# Designing a minibinder against 8-oxo-dGTP diphosphatase

The target is a bacterial 8-oxo-dGTP diphosphatase.

Target sequence: MKRKGCSIIFINDDHQVLLFLRDNIPTIPFPNMWDVPGGHVEPDETPERCIVREMQEEMELELKEFSLFSVMEFPDRIEYTFWKKSNLDIEQITLHEGQCLKWFDRNEIEKMELAMGFNEILDAFFSEAPFIDDTTIR

Starting binder sequence: SEEVRRRFYQQKIKSLFLLALMTAEDTGEEYTPEFADEVQAKYVNQVRSHGVNLDLDKLVEYAEDPEFKAALAAYVEKYKAENQ

Backbone model:
């Protein structure tokens, strides 16, 4: 059985998503690449509990009122990706893992190679953005 | 375009089935059509309560496309065989 991963897309009022820059350590996967916040689901942990735990540990962020966006299979894992509308002030976040946080828009992300295969997930997310932001679109 | 809309809804349908498969595996419950419907309905309701406007008629329409339906069924059976 493949391992499970959890991740969260924070999207702000400017339609930017929050990424973090992975540590530049040769022994970790995808060193010095931009990644979506998240982690590995532990045994006997739900993906919902996982993303709450990871956000507290990595950013000291008490995560509430978020939604599941997708469940996608990758060669190495099943990834549960959540999302939340939020205008987090990254200057006020204490980051315990990774080099830094930054907001990116769709155009910037389309020119990047993200860690862990997240280009596919974010491409899907931005393709759905009109449905998320406008309740009158059918 | 219709092609973009089809890709969007078919990806959502695949996520719904994978969610149901993973939920059955995690809880030890039998994967049945009724179980899958309950898991999927809960997800759709949660997504809509957070402002995502999913067209339920389109979900049903794209789920019943014969080629997609067959491919999805084959995927589900392959997953079950590999993760028994």
């Amino acid at each position: 059985m493949k391992r499970k991963g959890c991740s969260i897309i924070f999207i702000n009022d400017d339609h930017q998503v929050l990424l973090f820059l992975r540590d530049n350590i040769p022994t970790i996967p995808f060193p010095n690449m931009w990644d979506v916040p998240g982690g590995h689901v532990e045994p006997d942990e739900t993906p919902e509990r996982c993303i709450v735990r990871e956000m507290q540990e990595e950013m000291e962020l008490e995560l509430k009122e978020f939604s599941l966006f997708s469940v996608m299979e990758f060669p190495d894992r099943i990834e549960y990706t959540f999302w939340k509308k939020s205008n987090l002030d990254i200057e006020q976040i204490t980051l315990h893992e990774g080099q830094c946080l930054k907001w990116f828009d769709r155009n910037e992300i389309e020119k990047m190679e993200l860690a862990m295969g997240f280009n596919e997930i974010l491409d899907a997310f931005f393709s759905e953005a009109p449905f998320i932001d406008d309740t009158t679109i059918r | 375009s219709e092609e973009v809309r089809r890709r969007f809804y078919q990806q959502k349908i695949k996520s719904l089935f994978l969610l149901a498969l993973m939920t059955a595996e995690d809880t030890g419950e039998e994967y049945t059509p009724e179980f899958a419907d309950e898991v999927q309905a809960k997800y759709v309701n949660q997504v809509r309560s957070h402002g995502v406007n999913l067209d339920l008629d389109k979900l049903v329409e794209y789920a019943e496309d014969p080629e997609f339906k067959a491919a999805l069924a084959a995927y589900v059976e392959k997953y079950k065989a590999e993760n028994q």

All structures and binding outcomes here are computational predictions, and none has been measured.

## Helix 1 against the target's strands

The first mutant, L19→V, has an unfavorable predicted effect on binding compared with the starting design, which is the reference until a better mutant replaces it. Binder L19, on helix 1, rests against the hydrophobic strand residues L68 and V71 of the target. Valine is shorter and less suited to a helix, so it may fill this space poorly, though the mutant cannot be placed reliably enough to tell.

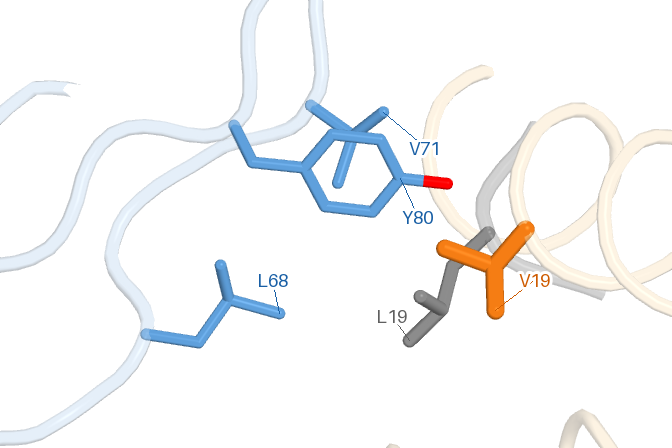
L19→V, with the old side chain in gray, the new one in orange and target L68, V71 and Y80 in blue. These views use one predicted model apiece and draw its polar contacts as dashes; the text follows the consensus of the predictions, so the two can differ.

With L19→P + E25→K in place, the target is predicted to be engaged worse than by the reference. Besides replacing the same leucine, this mutant reverses the charge of binder E25, which touches target M1. No dependable pose emerges. Proline probably distorts helix 1, but its effect cannot be separated from the lysine's.

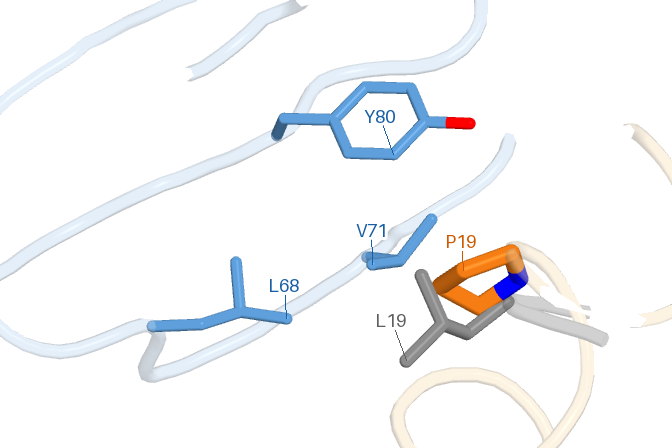
L19→P beside target L68, V71 and Y80.

Carrying D26→S, the binder is expected to bind the target less readily. Binder D26 forms a salt bridge with target K4. The mutant's contacts are uncertain, but a neutral serine cannot supply that charge pairing, which is the likely cost.

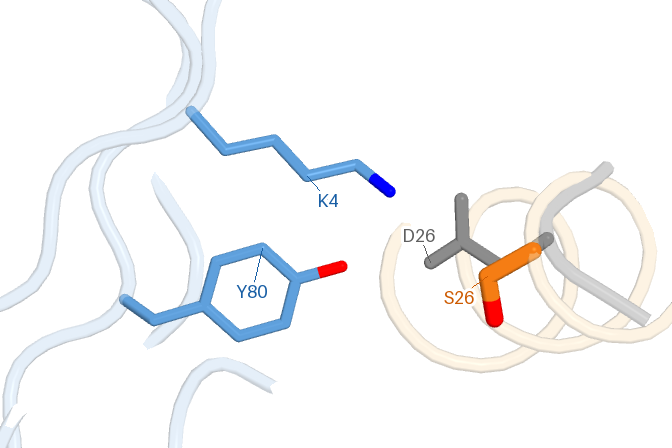
D26→S laid onto the reference pose, with target K4 and Y80.

Q11→H is expected to strengthen the complex. Binder Q11 leans on target M72, whereas the histidine lies against target F69 and A124 and hydrogen-bonds to S70. Its flat, polar ring seems to suit this spot between a target strand and helix by offering packing and hydrogen bonding together. This mutant becomes the reference.

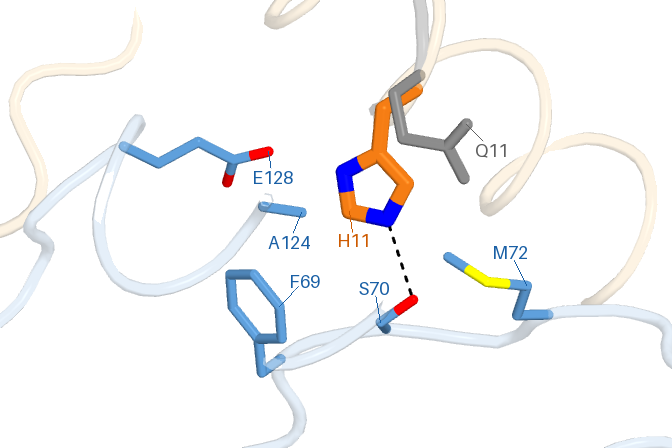
Q11→H among target F69, S70, M72, A124 and E128.

Predicted affinity after H11→N + M22→E stands below that of the reference, and the mutant's placement is unresolved. Asparagine lacks the ring that meets target F69 and A124. Binder M22 lies against target K4 and I78, and although glutamate might pair with the lysine, its charge would sit poorly beside the isoleucine. Either mutation could be responsible.

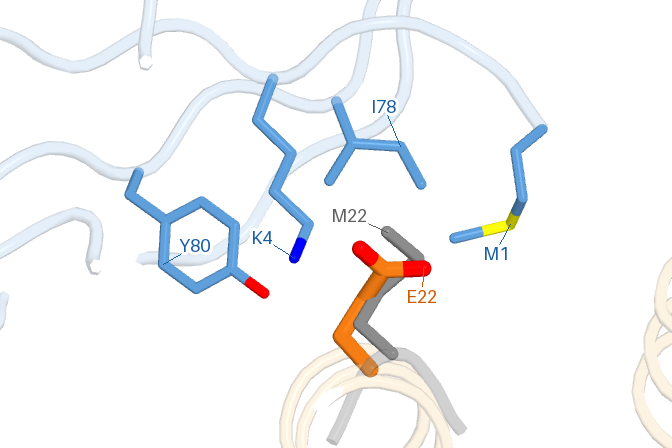
M22→E near target M1, K4, I78 and Y80.

## Helix 2 and the hydrophobic patch

If Y43→M is introduced, binding is predicted to weaken. Binder Y43, on helix 2, covers target L68 and hydrogen-bonds to the backbone of target F69. Methionine keeps no lasting contact with the target, suggesting that hydrophobic character alone cannot replace a rigid ring tipped with a hydroxyl.

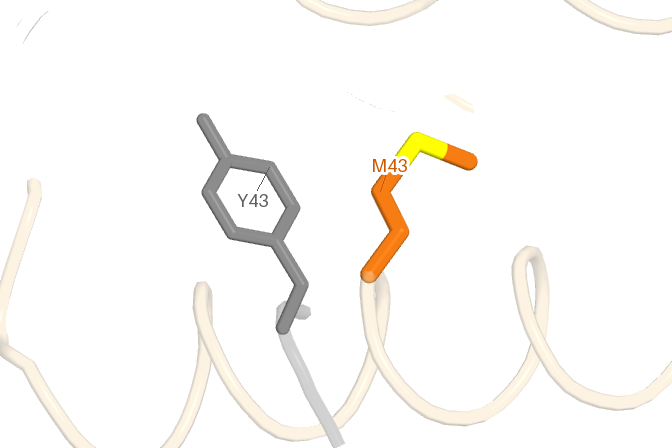
Y43→M, with the reference binder laid onto the mutant's pose and no target residue near enough to draw.

The computed effect of E25→A + D26→S on binding is strongly unfavorable. In the reference, these acidic residues meet target M1 and K4 respectively; the mutant has no trustworthy pose. Removing both charges plausibly loosens this stretch of helix 1 from the target's N-terminal region, in keeping with the result for D26→S alone.

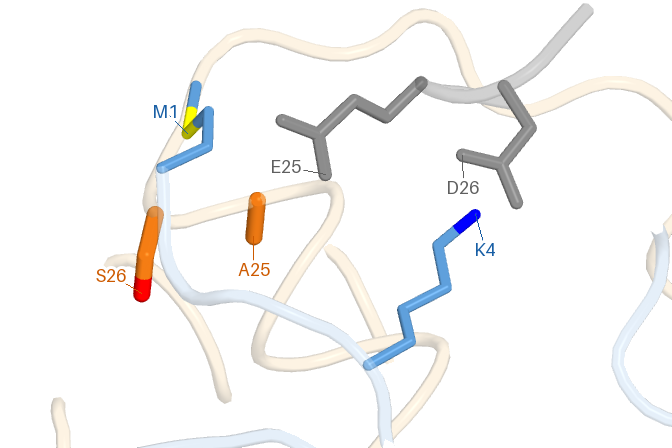
E25→A + D26→S laid onto the reference pose, with target M1 and K4.

With L19→F + Y79→L in place, modelled engagement of the target is worse than for the reference, and the new contacts are unclear. Phenylalanine may crowd target L68 and V71, while leucine may fall short of target E73, which binder Y79 touches from helix 4. Every replacement of L19 has accompanied a decline, although only valine was tried alone.

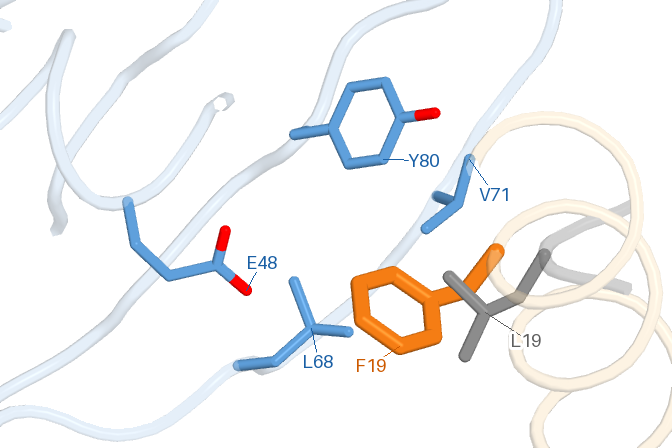
L19→F with target E48, L68, V71 and Y80.

Given L18→V + Y43→R, the binder is predicted to bind far less readily. Binder L18 reaches across target V71, M72, E73 and I78, a span that valine probably cannot cover. Arginine, meanwhile, puts a flexible, charged chain where the tyrosine ring meets target L68. The mutant cannot be positioned with confidence, and both mutations may contribute.

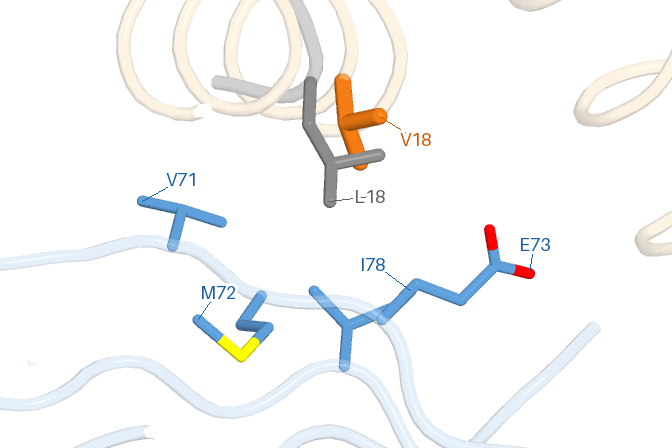
L18→V laid onto the reference pose, with target V71, M72, E73 and I78.

L18→H + M22→V is expected to weaken the complex greatly. Binder L18 and M22 lie a helical turn apart, and both touch target I78. No reliable arrangement is found for the mutant, but a polar ring next to a shortened side chain would plausibly break up this continuous hydrophobic surface.

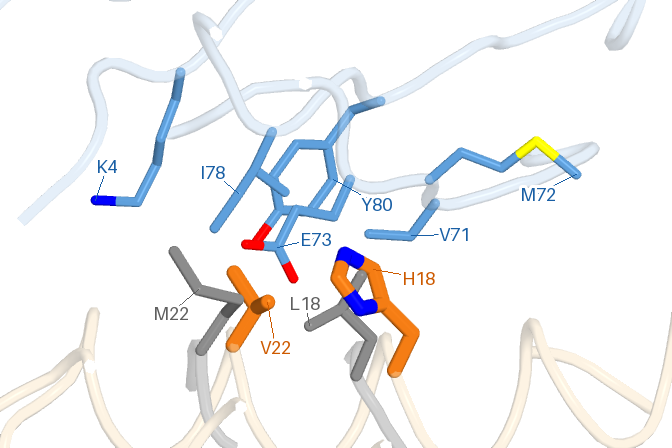
L18→H + M22→V facing target K4, V71, M72, E73, I78 and Y80.

## The rim of the interface

Computed affinity after F8→K falls below that of the reference. Binder F8, early in helix 1, rests on target E128. Lysine might seem a natural partner for that glutamate, yet it instead lies against target S127 and hydrogen-bonds to its backbone. Binder H50 also loses its packing against target S67. The broad aromatic surface apparently serves better here than a complementary charge.

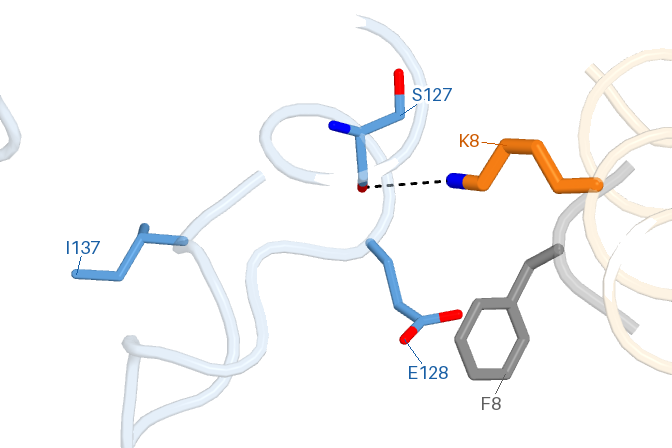
F8→K near target S127, E128 and I137.

If the binder takes Y75→F, predicted binding weakens. Binder Y75, on helix 4, hydrogen-bonds to target E73. Phenylalanine still touches that glutamate but has no hydroxyl to offer it, so the missing bond is the simplest explanation.

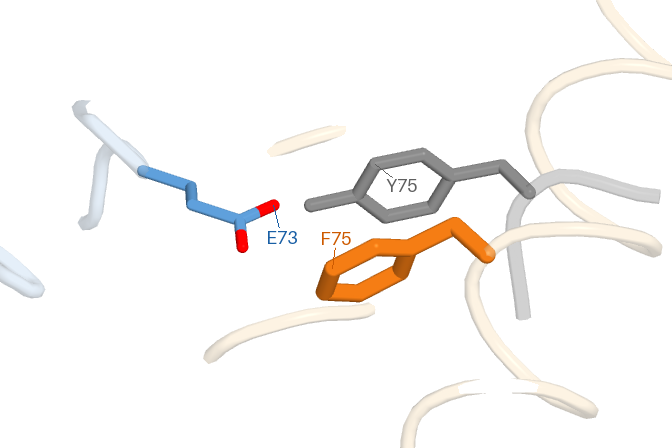
Y75→F beside target E73.

The predicted effect of N53→G on binding is essentially null. Binder N53 sits in a loop without a persistent target contact, and glycine only grazes target T135, T136 and I137. Binder Y9 gains a hydrogen bond to the backbone of target I137, while binder L18 loses touch with target E73 and I78. These changes may cancel, and the mutation is not kept.

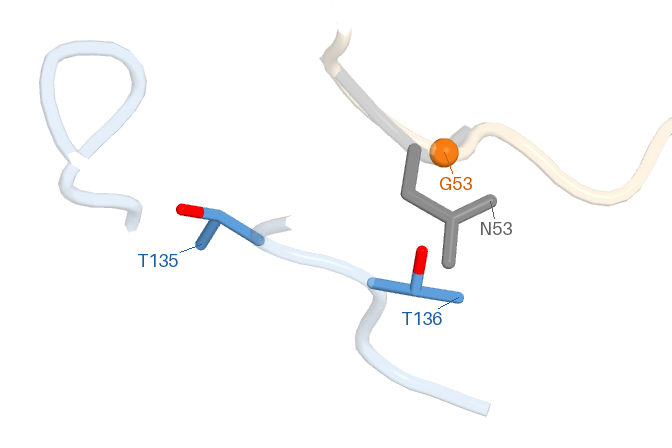
N53→G near target T135 and T136.

## In and around the target's S67–E73 strand

With S15→T + H50→S in place, the target is predicted to be engaged better than by the reference. Binder S15 hydrogen-bonds to the backbone of target V71; threonine retains a hydroxyl and adds a methyl group, fitting against target S70 and V71. On helix 2, binder position 50 trades its contacts with target S67 for a backbone hydrogen bond to target T136. Elsewhere, binder Q46 gains contact with target L68, and binder L18 leaves target I78.

Snugger packing at position 15 is a plausible reason, but neither mutation is tested alone. Both join H11 in the new reference.

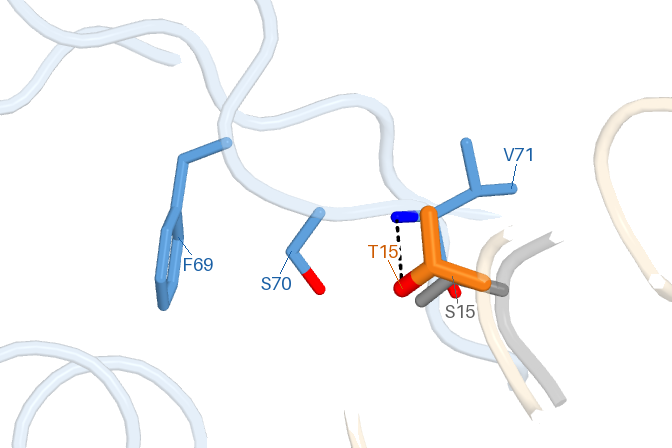
S15→T against target F69, S70 and V71.

Bearing L18→I, the binder is expected to bind less readily. Leucine contacts target V71 and M72, whereas isoleucine meets E73, and the whole pose shifts. Binder F8 leaves target E128 and F131 for A124, binder R5 loses target F131, and binder H11 gains hydrogen bonds to target E120 and the E73 backbone. Since the two side chains are isomers, shape probably matters: isoleucine branches closer to the backbone, as valine does.

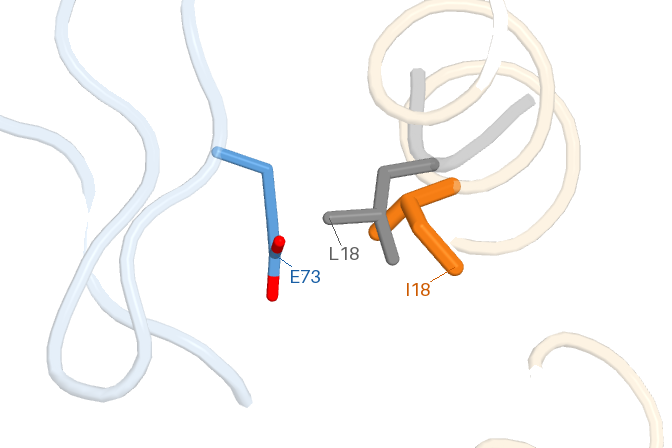
L18→I beside target E73, with the reference binder laid onto the mutant's pose.

F68→K is expected to strengthen the complex. Neither residue at this position on binder helix 4 makes a stable target contact, and binder Y75 even loses its hydrogen bond and packing with target E73. The contacts do not explain the gain. K68 is carried into the reference.

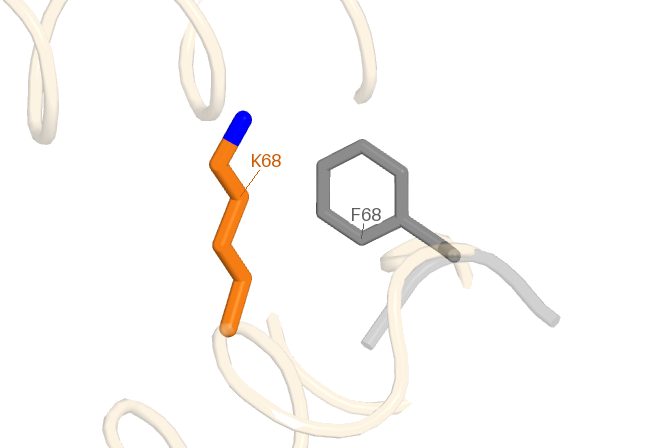
F68→K, with the reference binder laid onto the mutant's pose and no target residue close enough to show.

Predicted affinity after H11→Q stands about level with that of the reference. The restored glutamine returns to target M72, giving up the histidine's packing against target F69, S70 and A124, and binder L18 loses contact with target E73. Histidine's earlier advantage thus seems to depend on the surrounding sequence, perhaps because it no longer hydrogen-bonds to target S70 in this reference. H11 is retained.

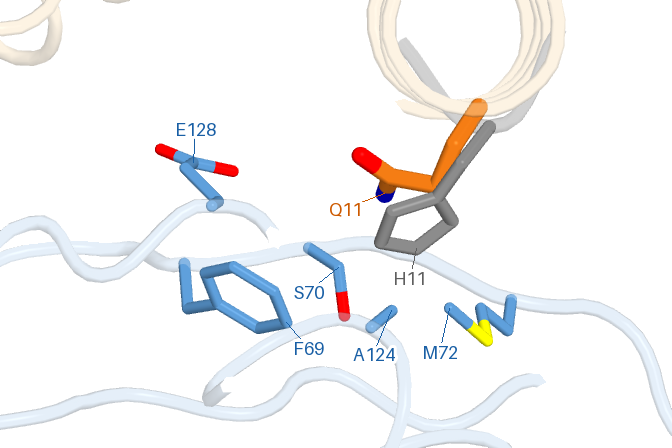
H11→Q among target F69, S70, M72, A124 and E128.

## The interface as a whole

The best design of the series carries Q11→H + S15→T + H50→S + F68→K. It ranks far above the starting design in predicted binding, and its interface is modelled with confidence.

Final binder sequence: SEEVRRRFYQHKIKTLFLLALMTAEDTGEEYTPEFADEVQAKYVNQVRSSGVNLDLDKLVEYAEDPEKKAALAAYVEKYKAENQ

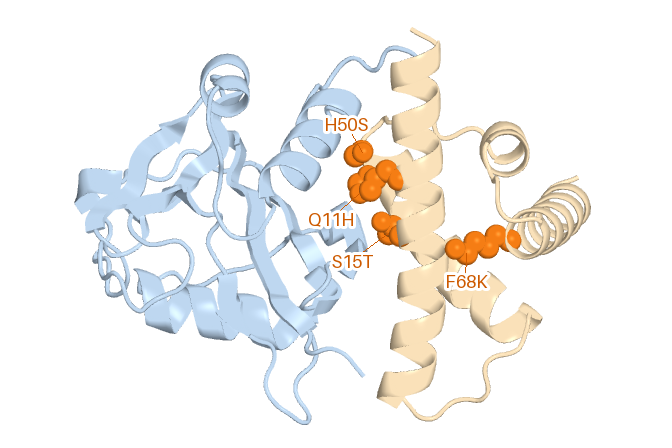
The final complex, with the target in pale blue, the binder in pale orange and the side chains that differ from the start as orange spheres.

The predictions favor a binder that lays a hydrophobic helix face across the target's strands. Leucine is preferred at binder position 18, against target V71, M72 and E73, and at 19, against target L68 and V71. Binder M22 extends this face to target K4 and I78, although its replacements were tested only in pairs. A small hydroxyl-bearing residue at 15, threonine in the best design, hydrogen-bonds to the backbone of target V71.

Around this core, the models favor an aromatic ring at binder position 8 against target E128, an acid at 26 for target K4, and tyrosine at 43 for target L68 and the F69 backbone. Position 11 accepts histidine or glutamine in the final background. Binder K12 forms a salt bridge with target E128, and binder Q46 hydrogen-bonds to the backbone of target L68, but neither was varied. Lysine is favored over phenylalanine at binder position 68 without any steady contact, and tyrosine over phenylalanine at 75, at least while it reaches target E73.

The predictions argue against β-branched residues at binder positions 18 and 19, neutralizing 26, and giving up the rings at 8 and 43. Less directly, the double mutants also discourage proline within helix 1 and polar or charged side chains on its hydrophobic face.